# Shaping a nanobody against a bacterial methyltransferase

Target, a methyltransferase from a Deltaproteobacteria bacterium: MTNQKENTSRNDRIYAVIREIPPGCVLTYGQVAMLAETPRGHRLVAAALRGSGSLLRLPWQRVVAKHSRKKGRIATKGDDATEQRALLVREGVSVDPAGLISLEAHGWLPID

Starting nanobody: QVQLVESGGGLVQPGGSLRLSCAASGFLFRLYTMGWFRQDPGKEREFVAALNLVYGKTAYADSVKGRFTISRDNAKNTLYLQMNNPKPEDTAVYYCARGRPPIRGFTVEDFEYWGQGTQVTVSS

Computed backbone of the complex, before any changes:
């Protein structure tokens, strides 16, 4: 009961961060976790999106895996990856053939 | 319904101090870069200071470095500008602004929402 209440609050913070990502911008799972005050929580972000992302009409496409300091990557699979690419391209995000995205060009947070 | 409301302006003596506040609402405050600008009548707004609320990084115009300090209180969704040792040339209307994501610089065009401003007058 207490753990379920804490999980719901954490998920609400995660959802609030994701809703703030502007069209044409992306965050990594780790950046969402940091902004949602969920330490070491990048996998918890992925789980929260799998559980409720579509039903909550979240801009889930704007959340990507970290590939390197300067690159994000589509890490969803199959039809979800095809849909994520299409949604991002519609928003003006460049996605290369390997699914890589420039965080310098499209990252919401500046590169340090 | 982004709102930015400045307060704390007024008359201050040279060498004194004044603290401006900007109450923010309608967005997740801690996720943005916020800034202060100022404007003399008939002139364009000029950059004063900015704070990236995510990383805590600050920037200042050369004319205010060492005298003005930008800060925040995330719990109150409030941005501050501490104005120490003000000079007559600091007399202006001061504006709070929220930066466009992603922020690329500190010109007027880099900021998308603005408060209505608060007058600061430094007596001579």
């Amino acid at each position: 009961m207490t753990n379920q209440k804490e999980n719901t609050s954490r998920n609400d913070r995660i959802y609030a961060v994701i809703r703030e990502i502007p069209p044409g911008c992306v965050l990594t799972y780790g950046q969402v976790a940091m902004l949602a005050e969920t330490p070491r929580g990048h996998r918890l972000v992925a789980a929260a999106l799998r559980g409720s992302g579509s039903l909550l009409r979240l801009p889930w496409q704007r959340v990507v895996a970290k590939h390197s300091r300067k690159k994000g990557r589509i890490a969803t699979k199959g039809d979800d990856a095809t849909e994520q690419r299409a949604l991002l391209v519609r928003e003006g995000v460049s996605v290369d053939p390997a699914g890589l995205i420039s965080l310098e060009a499209h990252g919401w947070l500046p590169i340090d | 319904q982004v709102q930015l409301v400045e307060s704390g302006g007024g008359l201050v003596q040279p060498g004194g101090s004044l603290r401006l506040s900007c109450a923010a609402s309608g967005f997740l405050f801690r996720l943005y870069t916020m800034g202060w600008f100022r404007q003399d009548p008939g002139k364009e707004r000029e950059f004063v200071a900015a704070l990236n609320l995510v990383y805590g990084k600050t920037a200042y115009a050369d004319s205010v470095k060492g005298r003005f300090t930008i800060s925040r209180d995330n719990a109150k969704n409030t941005l501050y500008l501490q104005m120490n040792n003000p000079k007559p040339e600091d007399t202006a209307v001061y504006y709070c602004a929220r930066g466009r994501p992603p922020i690329r610089g500190f010109t007027v065009e880099d900021f998308e929402y603005w408060g209505q401003g608060t007058q600061v007058t430094v007596s001579s």

The target site combines helix residues, including Glu20, Met34 and Leu35, with loops around Pro22 and from Glu104 to Ile111. Numbering is sequential along each chain and follows no antibody scheme.

All structures and outcomes here are computed predictions, not measurements. Each step makes replacements in the binder's loops (CDRs), starting from the best design so far, called the reference.

## Step 1

Problem: How does p.Tyr32Arg in CDR1, with p.Asn52Asp and p.Tyr55Asp in CDR2, compare with the starting design?

Solution: Its predicted affinity falls short. Neither design can be placed reliably on the target, so contacts cannot explain the difference.

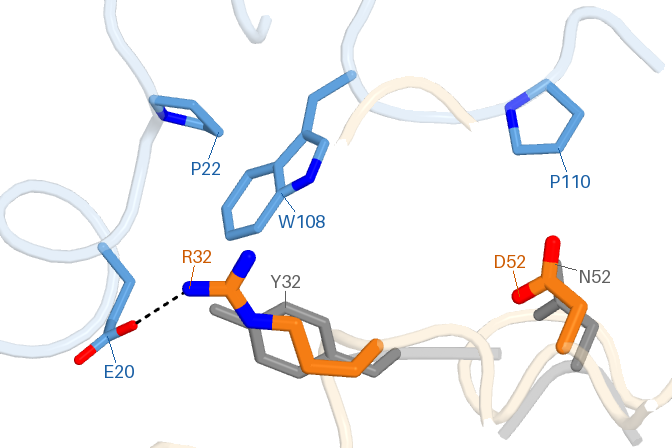
Replacements p.Tyr32Arg and p.Asn52Asp, old side chains gray and new ones orange, with target Glu20, Pro22, Trp108 and Pro110 in blue. Throughout, dashed lines are the polar contacts of just the one model drawn; some don't hold up in repeat predictions, and the text doesn't count them.

## Step 2

Problem: Do p.Gly99Gln, p.Pro102His and p.Ile103Ser in CDR3 improve binding?

Solution: Yes, an improvement is predicted, and all three enter the reference. The binder now has a defined position. Its His102 rests against target Cys25, His106 and Gly107 and hydrogen-bonds to the backbone of Ala105 and Gly107, which proline's side chain cannot do. Binder Gln99 and Ser103 make no lasting contact but may reshape the loop, so the credit belongs to the set.

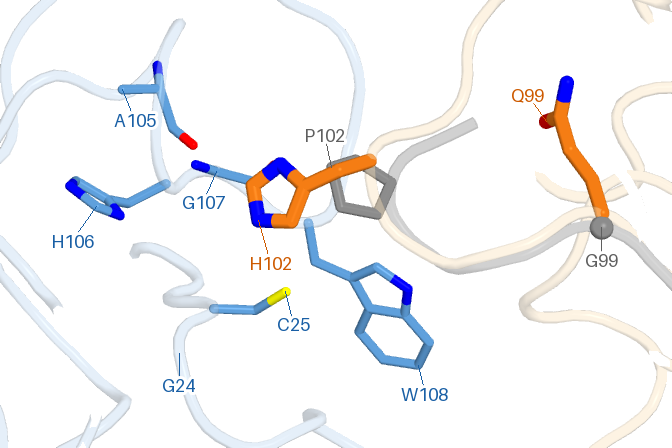
Replacements p.Pro102His and p.Gly99Gln, with target Cys25, Ala105, His106 and Gly107.

## Step 3

Problem: Is p.Val54Met in CDR2 an upgrade or a downgrade?

Solution: A large predicted downgrade. Binder Val54 sits against target Leu35 and Leu109, whereas the variant has no dependable placement. Methionine is also hydrophobic, so perhaps the loop, as it stands, positions the longer side chain poorly.

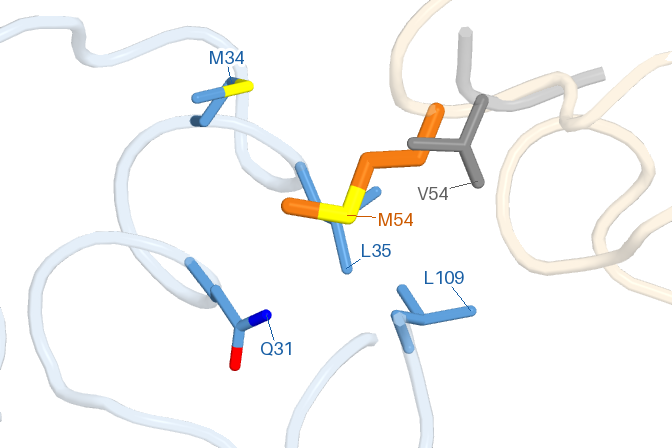
Replacement p.Val54Met, with target Gln31, Met34, Leu35 and Leu109.

## Step 4

Problem: Does p.His102Gly in CDR3 at least equal the reference?

Solution: No, it is predicted to fall far short. Glycine removes the ring lying against target Cys25, His106 and Gly107, and the binder's position becomes uncertain. Lost packing, lost hydrogen bonds and a floppier loop could all contribute.

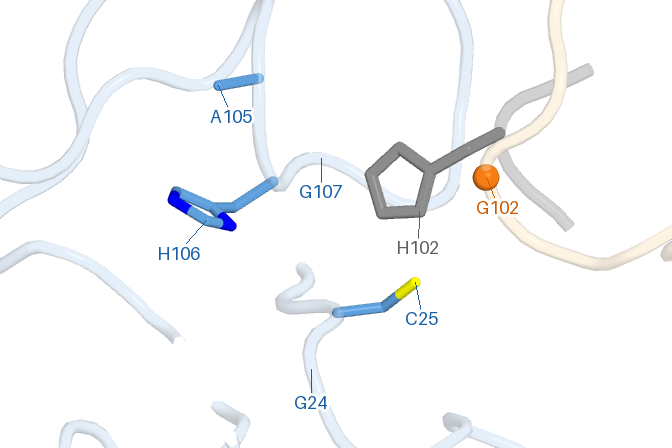
Replacement p.His102Gly, with target Cys25, Ala105, His106 and Gly107.

## Step 5

Problem: How does p.Leu28Ile in CDR1, paired with p.Val54Met, compare with the reference?

Solution: Its computed affinity is far lower, with no clear binding arrangement. Binder Leu28 meets target Ala16 and Glu20, and its backbone hydrogen-bonds to Glu20. Since p.Val54Met is already costly alone, isoleucine's own effect is unknown.

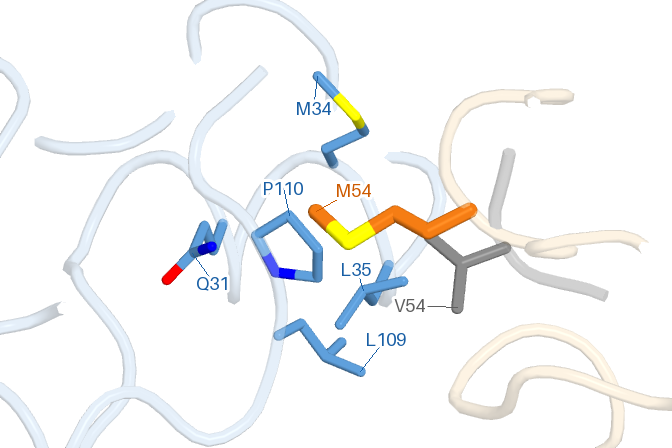
Replacement p.Val54Met, with target Met34, Leu35, Leu109 and Pro110.

## Step 6

Problem: Do p.Leu31Ile in CDR1 and p.Pro101Arg in CDR3 represent an improvement?

Solution: No, a large predicted regression that leaves the placement unresolved. In the reference, Leu31 nestles among target Glu20, Leu35 and Trp108, and binder Pro101 leans on target Pro22. Isoleucine's different branching or arginine's long, charged chain may spoil these fits.

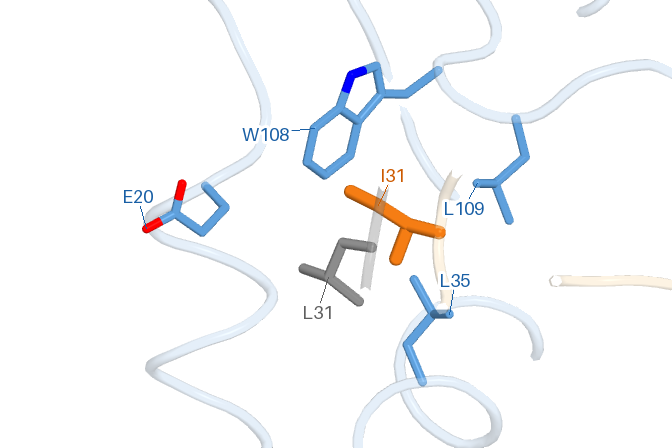
Replacement p.Leu31Ile, with target Glu20, Leu35 and Trp108.

## Step 7

Problem: Is p.Tyr55Ser, with p.Pro101Arg and p.Arg104Ser in CDR3, an upgrade or a downgrade?

Solution: A steep downgrade in modelled binding, without a trustworthy structure. Binder Arg104 hydrogen-bonds to the backbone of target Gly107 and lies against Pro110, a reach serine probably lacks. The rings at binder positions 55 and 101 also go, so no single cause stands out.

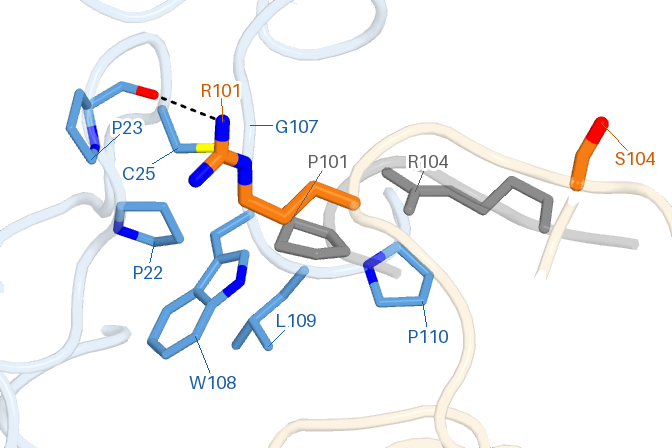
Replacements p.Pro101Arg and p.Arg104Ser, with target Pro22, Gly107 and Pro110.

## Step 8

Problem: Does p.Tyr55Val in CDR2 clear the bar set by the reference?

Solution: No, the prediction falls far below it and gives no firm placement. Binder Tyr55 only grazes target Met34, Leu109 and Pro110, so its contacts do not explain so large a loss.

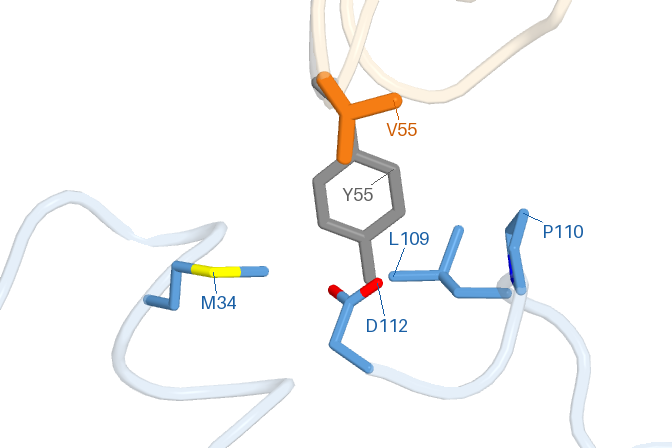
Replacement p.Tyr55Val, with target Met34, Leu109 and Pro110.

## Step 9

Problem: How do p.Phe27Gln and p.Tyr32Phe in CDR1, plus p.Tyr55Asp, compare with the reference?

Solution: They trail it badly in predicted affinity, and the complex is ill-defined. Binder Tyr32 presses against target Glu20 and Trp108 and hydrogen-bonds to Glu20. Phenylalanine lacks the hydroxyl for that bond, a plausible cost, though losing the lightly touching binder Phe27 and Tyr55 may matter too.

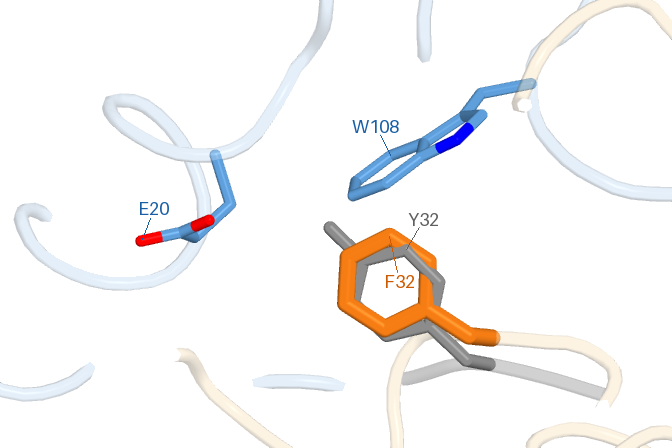
Replacement p.Tyr32Phe, with target Glu20 and Trp108.

## Step 10

Problem: Do p.Leu28Thr and p.Leu31Ile in CDR1, with p.Asp110Asn in CDR3, improve binding?

Solution: No, a severe regression is predicted, with no settled position. Both binder leucines adjoin target Glu20, while binder Asp110 has no stable contact. Threonine and isoleucine branch close to the backbone and may fit this helix less well.

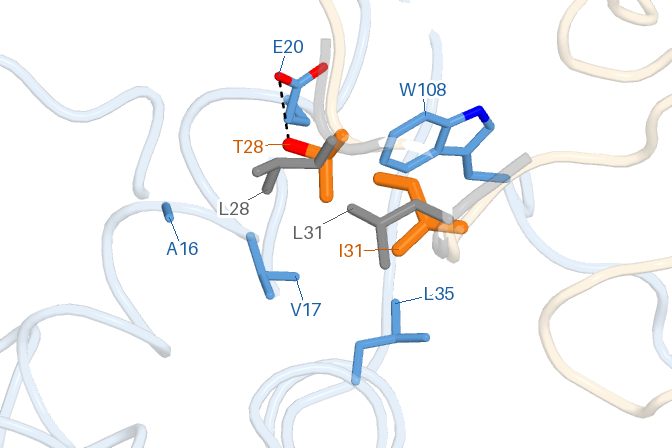
Replacements p.Leu31Ile and p.Leu28Thr, with target Ala16, Glu20, Leu35 and Trp108.

## Step 11

Problem: Is p.Pro101Leu with p.His102Leu in CDR3 an upgrade or a downgrade?

Solution: A major computed downgrade, with uncertain docking. Leucine's side chain cannot reproduce histidine's hydrogen bonds to target Ala105 and Gly107, and removing the proline beside target Pro22 may loosen the binder's loop.

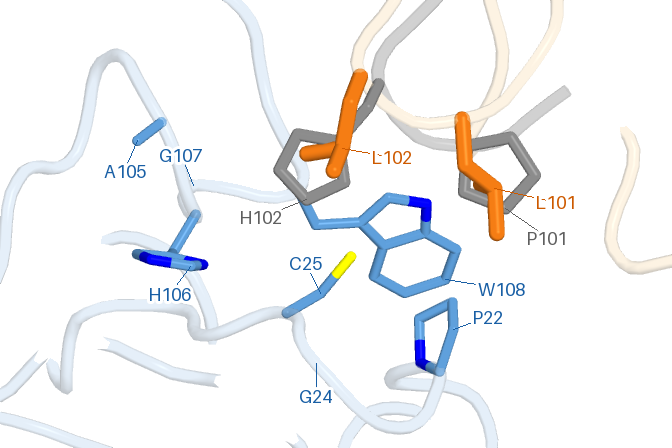
Replacements p.His102Leu and p.Pro101Leu, with target Pro22, Ala105 and Gly107.

## Step 12

Problem: Is p.Tyr55Leu in CDR2 at least as good as the reference?

Solution: No, it is predicted to fall short, though by less than valine, and its placement is unreliable. Leucine may replace more of tyrosine's bulk near target Met34 and Leu109, but the faint contacts cannot confirm this.

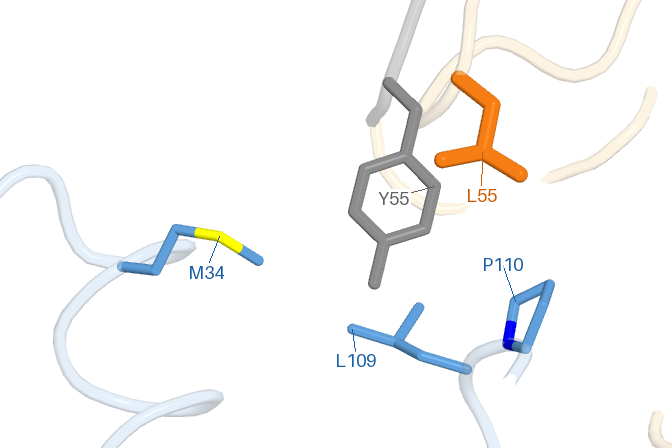
Replacement p.Tyr55Leu, with target Met34, Leu109 and Pro110.

## Step 13

Problem: How does p.Leu31Tyr in CDR1, with p.Pro101Val in CDR3, compare in affinity?

Solution: It is expected to lag far behind, and no convincing arrangement emerges. Tyrosine may crowd the space among target Glu20, Leu35 and Trp108, or valine may substitute poorly for the ring against target Pro22.

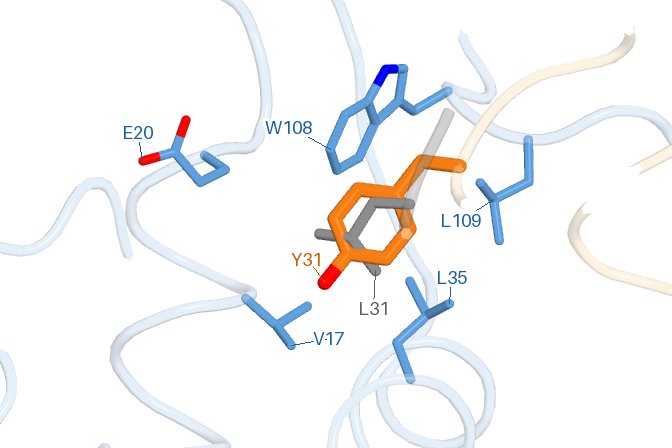
Replacement p.Leu31Tyr, with target Glu20, Leu35 and Trp108.

## Step 14

Problem: Are p.Arg30Ile and p.Tyr32Ile in CDR1 an improvement?

Solution: No, a large modelled regression, with the binder's position in doubt. Binder Arg30 hydrogen-bonds to the backbone of target Leu35, and binder Tyr32 to target Glu20. Isoleucine's nonpolar side chain can make neither bond, which probably contributes.

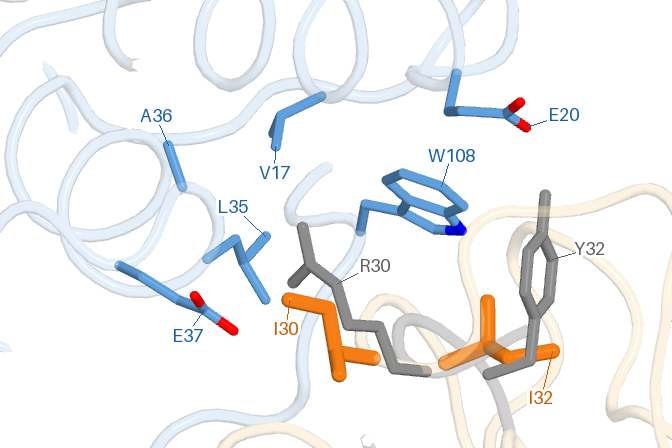
Replacements p.Tyr32Ile and p.Arg30Ile, with target Glu20, Leu35, Glu37 and Trp108.

## Step 15

Problem: Is p.Leu53Pro with p.Val54Met in CDR2 an upgrade or a downgrade?

Solution: A predicted upgrade, and both join the reference. Unlike Leu53, binder Pro53 holds steady contact with target Leu109. Binder Met54 keeps valine's partners, target Leu35 and Leu109, and adds Gln31 and Ile111.

The binder also shifts. Its Leu31 trades target Trp108 for Val17, its Asn52 hydrogen-bonds to the backbone of target Pro110, and its Tyr55 settles against target Met34. Its Leu28 loses target Ala16 and the backbone bond to Glu20. Given step 3, proline probably reshapes the loop so that methionine fits.

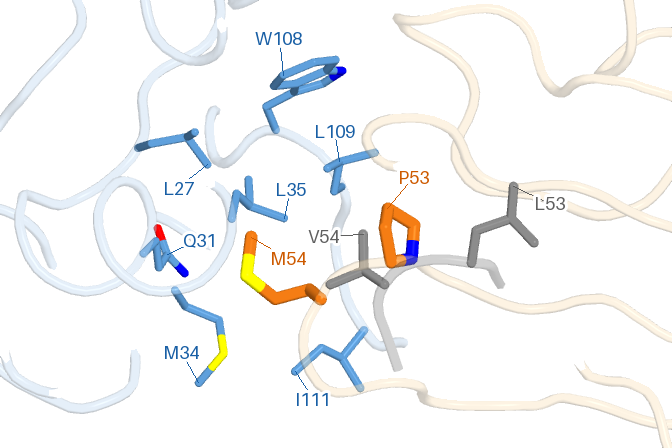
Replacements p.Val54Met and p.Leu53Pro, with target Gln31, Leu35, Leu109 and Ile111.

## Step 16

Problem: Does p.Gly56Asp in CDR2 clear the bar set by the reference?

Solution: Yes, it is predicted to surpass it by far, and it is carried forward. Neither residue touches the target steadily, so direct contacts do not explain the gain. Binder Asn52 newly rests against target Leu109, suggesting that replacing flexible glycine may steady the loop.

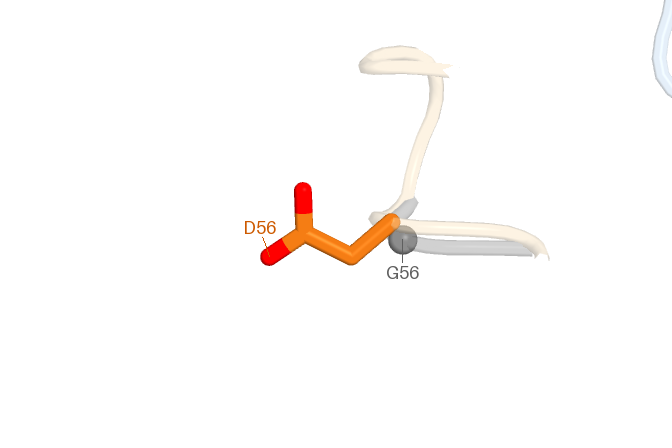
Replacement p.Gly56Asp, with no target residue near enough to draw.

## Step 17

Problem: Does p.Met54Val in CDR2 improve binding?

Solution: No, a large regression is predicted, so methionine stays. Valine still meets target Met34, Leu109 and Ile111 but loses Gln31 and Leu35. This lone reversal suggests that, in the altered loop, methionine's length is needed to span the patch.

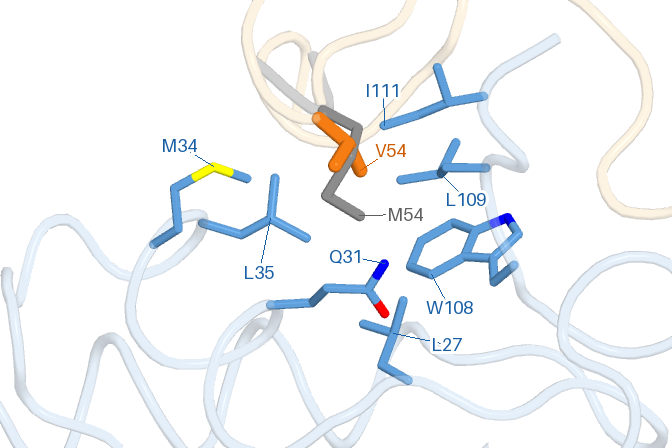
Replacement p.Met54Val, with target Gln31, Met34, Leu35, Leu109 and Ile111.

## The resulting design

The best design overall comes from step 16 and carries p.Leu53Pro, p.Val54Met, p.Gly56Asp, p.Gly99Gln, p.Pro102His and p.Ile103Ser. Its predicted binding is far better than the starting design's, and its interface is modelled with confidence.

Final sequence: QVQLVESGGGLVQPGGSLRLSCAASGFLFRLYTMGWFRQDPGKEREFVAALNPMYDKTAYADSVKGRFTISRDNAKNTLYLQMNNPKPEDTAVYYCARQRPHSRGFTVEDFEYWGQGTQVTVSS

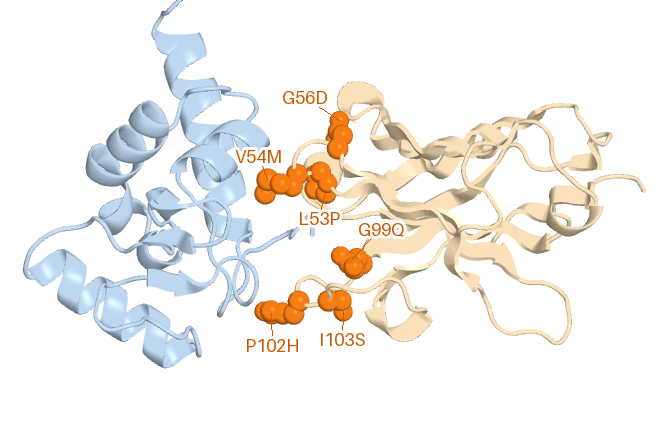
The final complex, target pale blue and binder pale orange, with side chains that differ from the start as orange spheres.

## What this target wants

In CDR2, the predictions favor a long hydrophobic Met54 bridging target Leu35 and Leu109, accompanied by Pro53. They also favor Asp56 over glycine, despite its lack of contact. Binder Tyr55 lies against target Met34, binder Lys57 against target Ile111, and binder Asn52 bonds to the backbone of target Leu109 and Pro110.

In CDR3, they favor side chains that hydrogen-bond to exposed backbone. In the final model, binder His102 bonds to target Pro23, and binder Arg104 to target Ala105 and Gly107, while the binder's Pro101 and His102 rest on target Pro22.

In CDR1, they favor keeping nonpolar Leu28 and Leu31 and the hydroxyl of Tyr32 around target Glu20, with binder Arg30 beside target Glu37, although these positions are only ever changed in combinations.

The predictions argue against glycine at 102, valine or leucine at 55, and choosing residue 54 without regard to its neighbors: valine fares better beside Leu53, and methionine with Pro53 and Asp56.